# Mutating an antibody against a Pseudomonas EAL domain-containing protein

The target, an EAL domain-containing protein from Pseudomonas (possibly one domain of it): MSRDGKDTVYCNIQMPLPQGRELLQLVAELRESGKHFALDSVLNEMQHELISSIEFVEEQLSGVGG

The starting antibody Fv, with heavy and light chains each numbered sequentially: VH: QVQLVQSGAEVKKPGASVKVSCKASGYTSGAVLISWVRQAPGQGIEWMGWIVFRLGVTNYAQKVQGRVTMTTDRSTSTAYMDLRSLRSDDTAVYYCARDVLKRDPGGTLYFTTDVWGQGTTVTVSS VL: DVVMTQSPLSLPVTLGQPASISCRSSQSLLDFKGNNYLNWFQQRPGQSPRRLIYKASNRDSGVPDRFSGSGSGTDFTLKISRVEAEDVGFYYCMQSLHYPVTFGGGTKVEIK

Here is the predicted structure of the unmutated complex.
């Protein structure tokens, strides 16, 4: 394991809401396939971050939360 | 004070379908998954799948793939699990569980179960 | 699928004595950030499961401090420092890192 995270890749990307929903669906399919075991922790985190962000944006756009 | 209330026990014949409901009472804002598991008599817990409550995105366990459909109705705060082509080995208590999204101090998002439904007994017998 | 193996399957204990349950996974549950995605659940007779421990060692809210979790990677342990009558029931480990989510076979704790 890394002492200080120097071998860590940081990826700060943005996308329109419709593409975010498509990507969430794709990540779910990749996990379900079982063919990308080495990426399980990354795909798990991507799935959680996408759900969180998409839910936030949709709540703001609907005005239901406001 | 959130509770999950499931529909009542069902007795079915092989080949039939069952639709179990899971209604949330109380506050439901934020990112929520509804997970479905089952427990056959005298057996352990088997995960069946989950659905992102507001988005409808699902993942199903391979064992039930093709026979299960999970849906939600946001207007009634209810999740549904529909299991088709029932077999005797589908006899079990079916549970829904609510997973809520939290961020730990290190910044990692994770889902954590905060409440379980009371269970729905489904008996499949000829 | 990641196989979760619990031992023992049956654990008769004397009130007030410690109890220890082992869980082993066929794959590591440790991510590169140092998180172990291992949970422990308690299921009392006739009741739905209740979470006791998340991320291997963190007690859930309202869980008595006689329950503790430890371990990393593939080997995990749930300990009850002093068993009480209300601790009777089944205990399950569950991994949530690898798809699909999988549970251990369970350990029955009973008073002898």
């Amino acid at each position: 394991m890394s002492r200080d995270g120097k071998d860590t890749v940081y990826c700060n990307i943005q996308m329109p809401l419709p593409q975010g929903r498509e990507l969430l669906q794709l990540v779910a399919e990749l996990r379900e396939s079982g063919k990308h075991f080495a990426l399980d922790s990354v795909l798990n985190e991507m799935q959680h971050e996408l759900i969180s962000s998409i839910e936030f944006v949709e709540e703001q756009l609907s005005g239901v939360g406001g | 004070q959130v509770q999950l209330v499931q529909s009542g026990a069902e007795v079915k014949k092989p080949g039939a379908s069952v639709k179990v409901s899971c209604k949330a009472s109380g506050y439901t804002s934020g990112a929520v998954l509804i997970s479905w598991v089952r427990q056959a008599p005298g057996q352990g817990i088997e995960w069946m799948g989950w659905i992102v409550f507001r988005l409808g995105v699902t993942n199903y366990a391979q064992k039930v793939q093709g026979r299960v459909t999970m849906t939600t109705d946001r207007s009634t705060s209810t999740a549904y699990m529909d299991l088709r082509s029932l077999r005797s080995d589908d006899t079990a208590v079916y549970y829904c569980a609510r997973d809520v999204l939290k961020r730990d101090p290190g910044g990692t998002l994770y889902f954590t179960t905060d409440v379980w439904g009371q269970g729905t007994t489904v008996t499949v017998s000829s | 699928d990641v196989v979760m193996t619990q031992s023992p399957l049956s654990l008769p204990v004397t009130l007030g004595q410690p109890a220890s349950i082992s869980c082993r996974s066929s794959q590591s549950l440790l991510d590169f950030k140092g998180n172990n995605y291992l949970n422990w659940f308690q299921q009392r007779p006739g009741q739905s499961p209740r979470r006791l421990i998340y991320k291997a060692s963190n007690r859930d809210s309202g869980v008595p401090d006689r329950f503790s979790g430890s371990g990393s990677g593939t080997d995990f342990t749930l300990k009850i420092s002093r068993v009480e009558a209300e601790d009777v029931g089944f205990y399950y480990c569950m991994q949530s890192l690898h798809y699909p989510v999988t549970f251990g076979g369970g350990t029955k704790v009973e008073i002898k």

Every structure here is computed, and every binding outcome is a prediction drawn from a modeled interface, not a measurement.

1. We begin with leucine in place of heavy Thr112, a CDR-H3 residue that makes no steady contact with the target. For this variant, the predicted strength of binding persists. Leucine finds no partner either, so the extra hydrophobic bulk seems to go unused. The starting design remains the running best.

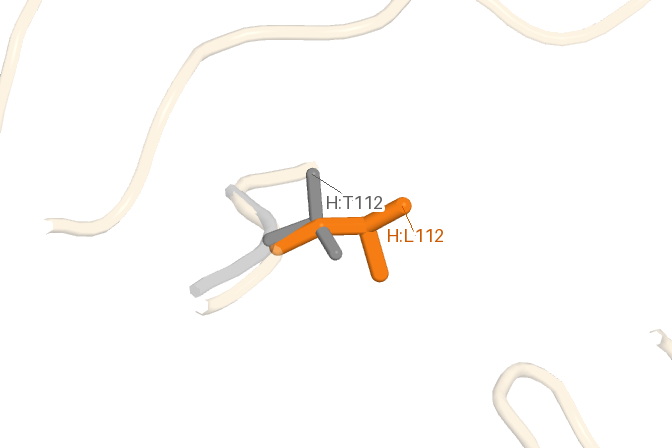
Leucine in place of heavy Thr112, with the old side chain gray and the new one orange; target residues, blue in these close-ups, are too distant to appear here. Each close-up shows one of several predicted models, with close polar atoms joined by dashes; the text goes by what most predictions agree on, which may be fewer bonds.

2. Next comes tyrosine in place of heavy Leu55, which packs from CDR-H2 against the target's Ile54 and Glu55. The model expects this mutation to leave the antibody binding far less tightly. It cannot place the variant reliably, so there are no new contacts to read. A long, flat ring may simply be a poor match for a spot that suits leucine. Leu55 stays.

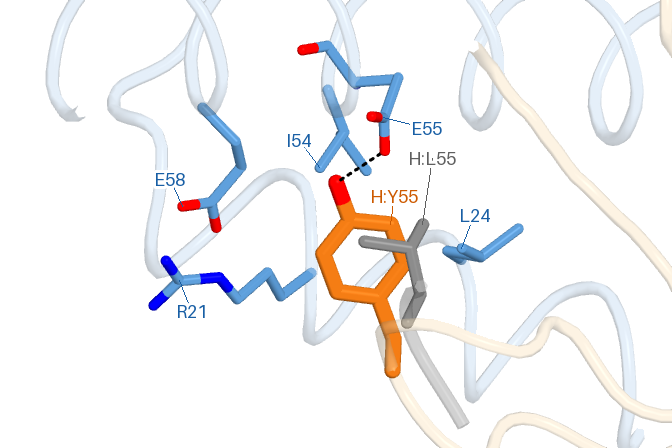
Tyrosine in place of heavy Leu55, with the target's Arg21, Leu24, Ile54, Glu55 and Glu58.

3. This variant has arginine in place of heavy Leu109. The CDR-H3 leucine rests on the target's His48 and Glu49, and its backbone hydrogen-bonds to His48. The variant is predicted to lose affinity. Arginine packs against Glu49 and forms a salt bridge with it, but the His48 contacts vanish, as does heavy Arg103's own bridge to Glu49. The new charge apparently just takes over an existing job, at the cost of useful contacts, and is not kept.

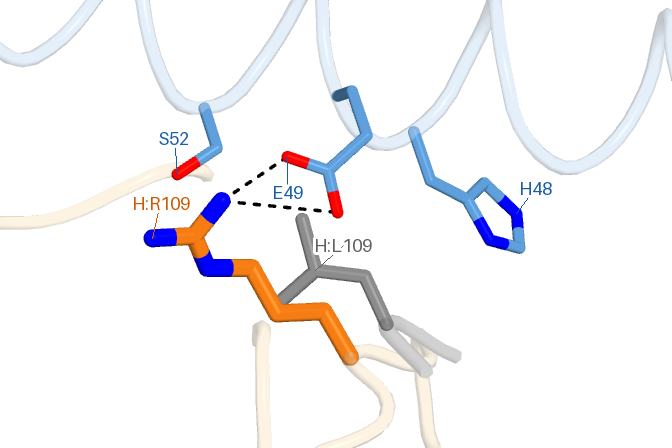
Arginine in place of heavy Leu109, with the target's His48, Glu49 and Ser52.

4. Now consider tyrosine in place of heavy Arg54, a CDR-H2 residue that lies against the target's Glu55 and forms a salt bridge with it. In the prediction, the variant underperforms the running best by a wide margin. No dependable pose emerges. Losing a positive charge beside an acidic stretch of target helix is a plausible cause, and the arginine is retained.

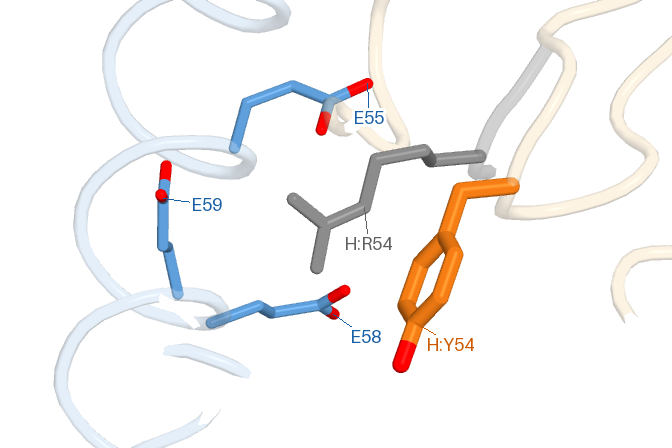
Tyrosine in place of heavy Arg54, laid onto the earlier design's pose, with the target's Glu55, Glu58 and Glu59.

5. On the light chain, we have valine in place of Leu29, a CDR-L1 residue with no lasting target contact. The mutation is worth a look, because it improves predicted binding. Valine does not reach the target either, although heavy Leu55 now also packs against the target's Ile51. The smaller side chain might let the loop settle differently, but the contacts do not really explain the gain. This variant becomes the running best.

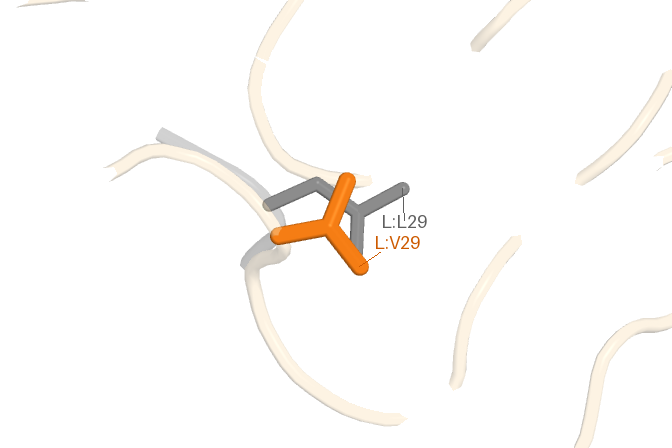
Valine in place of light Leu29, with no target residue near enough to draw.

6. With light Val29 on board, the next mutation is leucine in place of heavy Asp99, a CDR-H3 residue with no steady hold on the target. For this variant, the computed strength of binding shrinks sharply. The model settles on no trustworthy pose, and there is no lost target contact at this position to explain why. Asp99 stays.

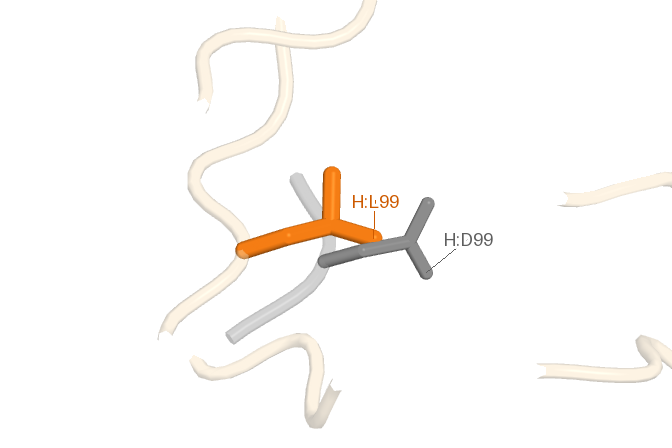
Leucine in place of heavy Asp99, with no target residue in drawing range.

7. Here is aspartate in place of light Ser96, which only grazes the target's Arg31 and Asn44 from CDR-L3. Probably, the model says, this leaves the antibody binding more tightly. Aspartate brushes the same residues just as lightly. A negative charge in the neighborhood of Arg31 could help from a distance, though no salt bridge appears to confirm it. Light Asp96 joins Val29 in the running best.

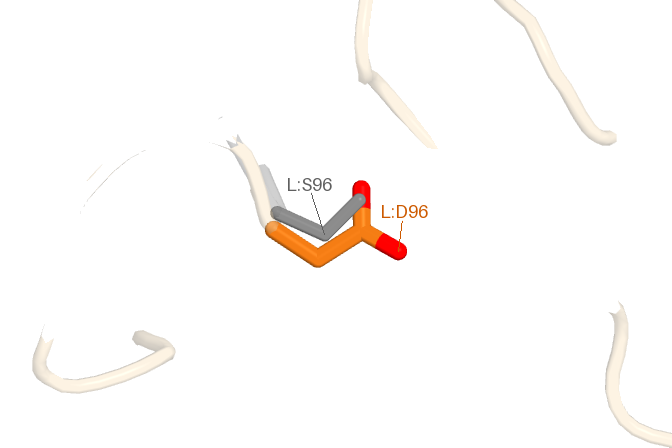
Aspartate in place of light Ser96, with no target residue close enough to show.

8. Tyrosine in place of heavy Arg54 returns, now alongside both light-chain mutations. Here too, the arginine packs against the target's Glu55 and pairs with its charge. The variant is expected to lose affinity. This time there is a pose to inspect: tyrosine keeps the packing but cannot make the salt bridge. Elsewhere, heavy Trp50 gains contact with the target's Gln47, while heavy Gln65 loses its hydrogen bond to the target's Glu32. Both tests suggest that the charge matters, and Arg54 stays.

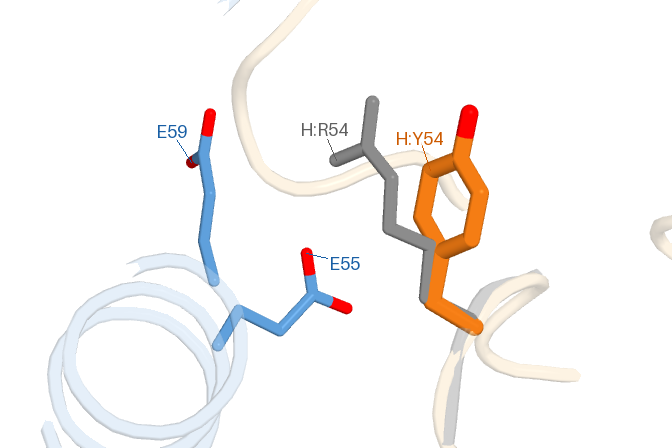
Tyrosine in place of heavy Arg54, with the target's Glu55 and Glu59.

9. Leucine in place of heavy Asp99 also gets another test, with the aspartate still making no steady target contact. Assessed on this background, the variant is predicted to perform like the running best. Leucine stays clear of the target as well. Only light Asp96 separates this from variant 6, so it may make the complex more tolerant, or the earlier drop may reflect an uncertain prediction. The mutation is not adopted.

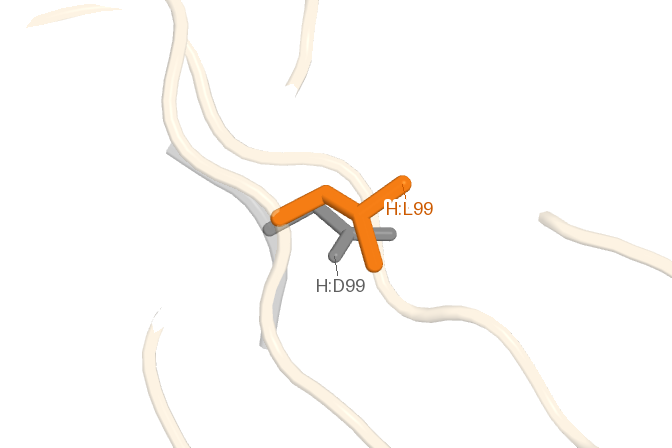
Leucine in place of heavy Asp99, again with no target residue near enough to draw.

10. Back in CDR-H2, we have threonine in place of heavy Val57, which sits against the target's Leu24. What makes this one worth a look is that predicted binding hardly moves. Threonine keeps the Leu24 contact, and heavy Trp50 picks up the target's Gln47. Valine and threonine share a branched shape, which seems to count for more here than the added hydroxyl. The running best keeps valine.

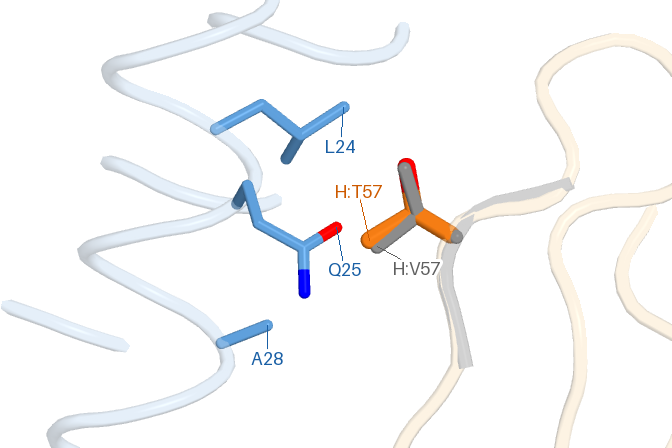
Threonine in place of heavy Val57, with the target's Leu24, Gln25 and Ala28.

11. Glycine in place of heavy Leu109 removes the side chain that lies across the target's His48 and Glu49, next to a backbone hydrogen bond with His48. For this variant, the modeled strength of binding shrinks. The hydrogen bond survives and heavy Trp50 again meets the target's Gln47, but the leucine's packing is gone. Arginine also gave up the packing on His48, so covering that ring is probably what makes leucine useful. Leu109 stays.

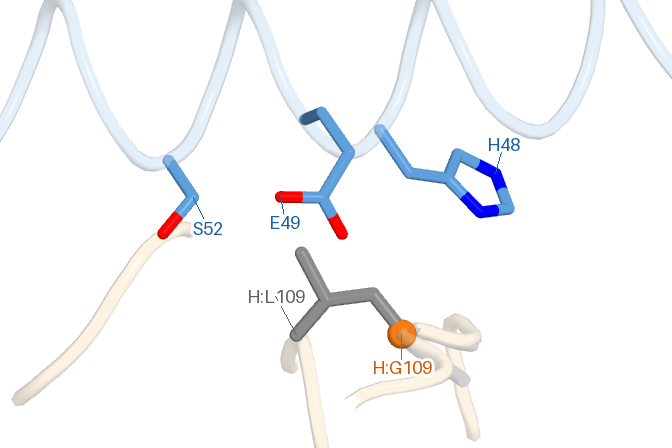
Glycine in place of heavy Leu109, with the target's His48, Glu49 and Ser52.

12. The next variant carries arginine in place of light Leu97. This CDR-L3 leucine nestles against the target's Ser41 and Asn44, and its backbone hydrogen-bonds to the target's Arg31. By the model's estimate, the mutation leaves the antibody binding far less tightly. Arginine merely skims the target's Arg31, Asp40 and Ser41. Light Leu97's hydrogen bond is gone, light His98 stops packing on Asp40, and heavy Leu55 loses a backbone hydrogen bond to the target's Arg21. A long, positive side chain near Arg31 may unsettle the whole fit, so leucine remains.

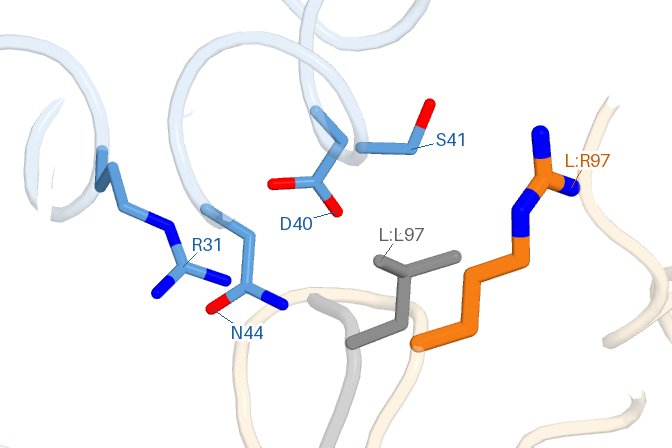
Arginine in place of light Leu97, with the target's Arg31, Asp40, Ser41 and Asn44.

13. Now take asparagine in place of heavy Leu55. In the running best, this leucine touches the target's Arg21, Ile51, Ile54 and Glu55, with a backbone hydrogen bond to Arg21. The variant is predicted to lose a great deal of affinity, and no reliable pose is found. Asparagine is close to leucine in size but polar, a likely mismatch for the isoleucines. Together with the tyrosine result, this suggests that the site wants both a compact shape and a hydrophobic surface. Leu55 is kept.

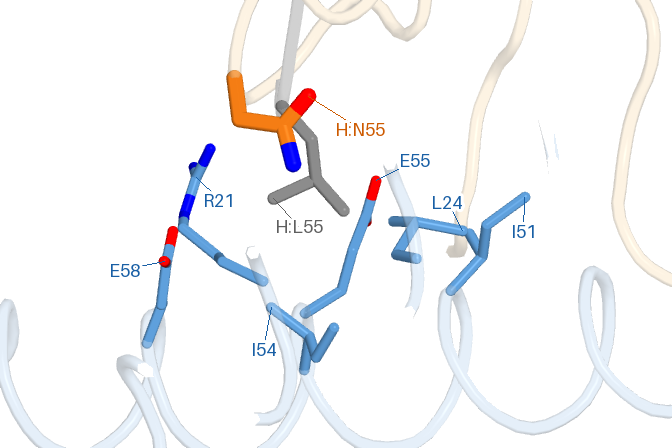
Asparagine in place of heavy Leu55, laid onto the earlier design's pose, with the target's Arg21, Leu24, Ile51, Ile54, Glu55 and Glu58.

14. Asparagine in place of heavy Phe111 replaces a CDR-H3 ring that leans on the target's His48 and Ile51. In the calculation, the variant performs like the running best. Asparagine has only a faint contact with His48, but heavy Leu101 trades the target's Ser52 for Ile51. That neighbor may be filling in for the missing ring. With no predicted gain, Phe111 stays.

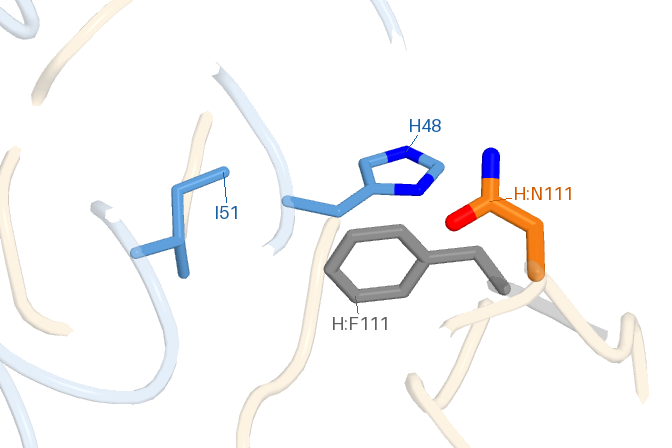
Asparagine in place of heavy Phe111, with the target's His48 and Ile51.

15. Glutamate in place of light Asp96 lengthens an acidic side chain that lightly brushes the target's Arg31 and Asn44. The mutation leaves predicted binding about where it was. Glutamate grazes Arg31 alone and forms no salt bridge. The tie fits the idea that negative charge matters here more than exact reach. Aspartate is carried forward.

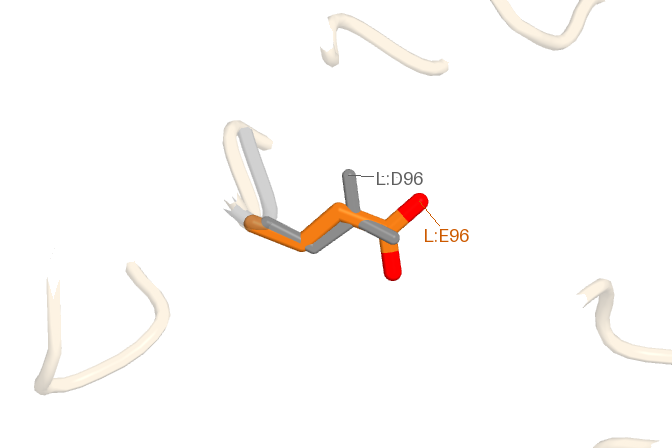
Glutamate in place of light Asp96, with no target residue within drawing distance.

16. Further along CDR-L3 comes methionine in place of light Tyr99, whose ring packs against the target's Arg31 in the running best. For this variant, the predicted strength of binding grows. Methionine lies against both Arg31 and the target's Glu32, restoring a contact that tyrosine made in the starting design. A flexible, uncharged chain may follow the carbon stems of these residues better than a rigid ring does. Light Met99 enters the running best.

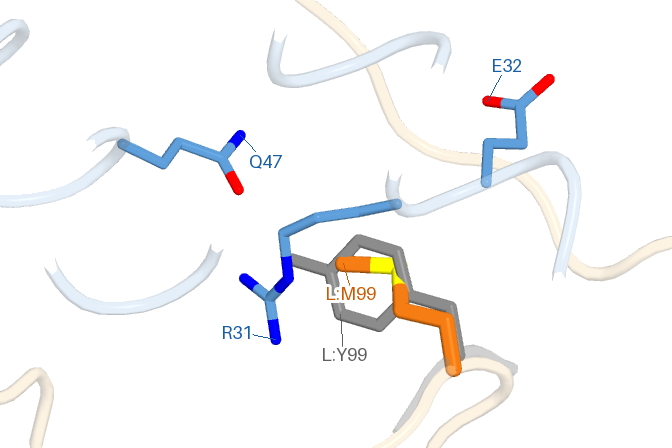
Methionine in place of light Tyr99, with the target's Arg31, Glu32 and Gln47.

17. Glutamate in place of light Met99 puts a charge where methionine touches the target's Arg31 and Glu32. The prediction is that this leaves the antibody binding far less tightly. Glutamate packs on Arg31 and even forms a salt bridge with it, and heavy Trp50 gains the target's Gln47, but the packing on Glu32 is lost. Repulsion from Glu32 and the cost of pulling a charge out of water may outweigh the bridge. Met99 stays.

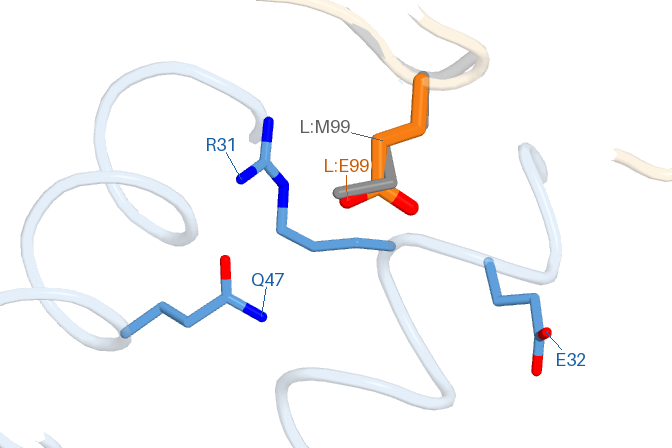
Glutamate in place of light Met99, with the target's Arg31, Glu32 and Gln47.

The overall best design keeps the original heavy chain and carries three light-chain mutations: valine in place of Leu29, aspartate in place of Ser96 and methionine in place of Tyr99. It is predicted to bind far better than the starting design, and its interface is modeled with confidence.

Its sequence: VH: QVQLVQSGAEVKKPGASVKVSCKASGYTSGAVLISWVRQAPGQGIEWMGWIVFRLGVTNYAQKVQGRVTMTTDRSTSTAYMDLRSLRSDDTAVYYCARDVLKRDPGGTLYFTTDVWGQGTTVTVSS VL: DVVMTQSPLSLPVTLGQPASISCRSSQSVLDFKGNNYLNWFQQRPGQSPRRLIYKASNRDSGVPDRFSGSGSGTDFTLKISRVEAEDVGFYYCMQDLHMPVTFGGGTKVEIK

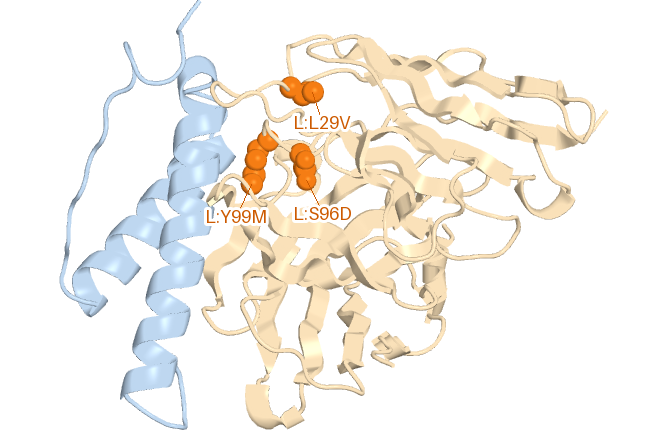
The whole final complex, with the target pale blue, the antibody pale orange and the side chains that differ from the start as orange spheres.

So what does this target want? Along its helices, the predictions favor compact hydrophobic side chains backed by well-placed charges. On the heavy chain, that means leucine at 55 against the target's Ile51 and Ile54, arginine at 54 paired with the target's Glu55, and leucine at 109 over the target's His48, with Glu49 left to heavy Arg103. Heavy 57, 111 and 112 look more forgiving.

On the light chain, the predictions favor leucine at 97 against the target's Ser41 and Asn44, flexible and uncharged methionine at 99 across the target's Arg31 and Glu32, and an acidic residue at 96. Valine at light 29 also helps, for unclear reasons.

They disfavor tyrosine at heavy 54 or 55, asparagine at heavy 55, and arginine or glycine at heavy 109, along with arginine at light 97 and glutamate at light 99. Above all, they warn against buying a salt bridge with existing packing: at both heavy 109 and light 99, the bridge forms and predicted binding still falls.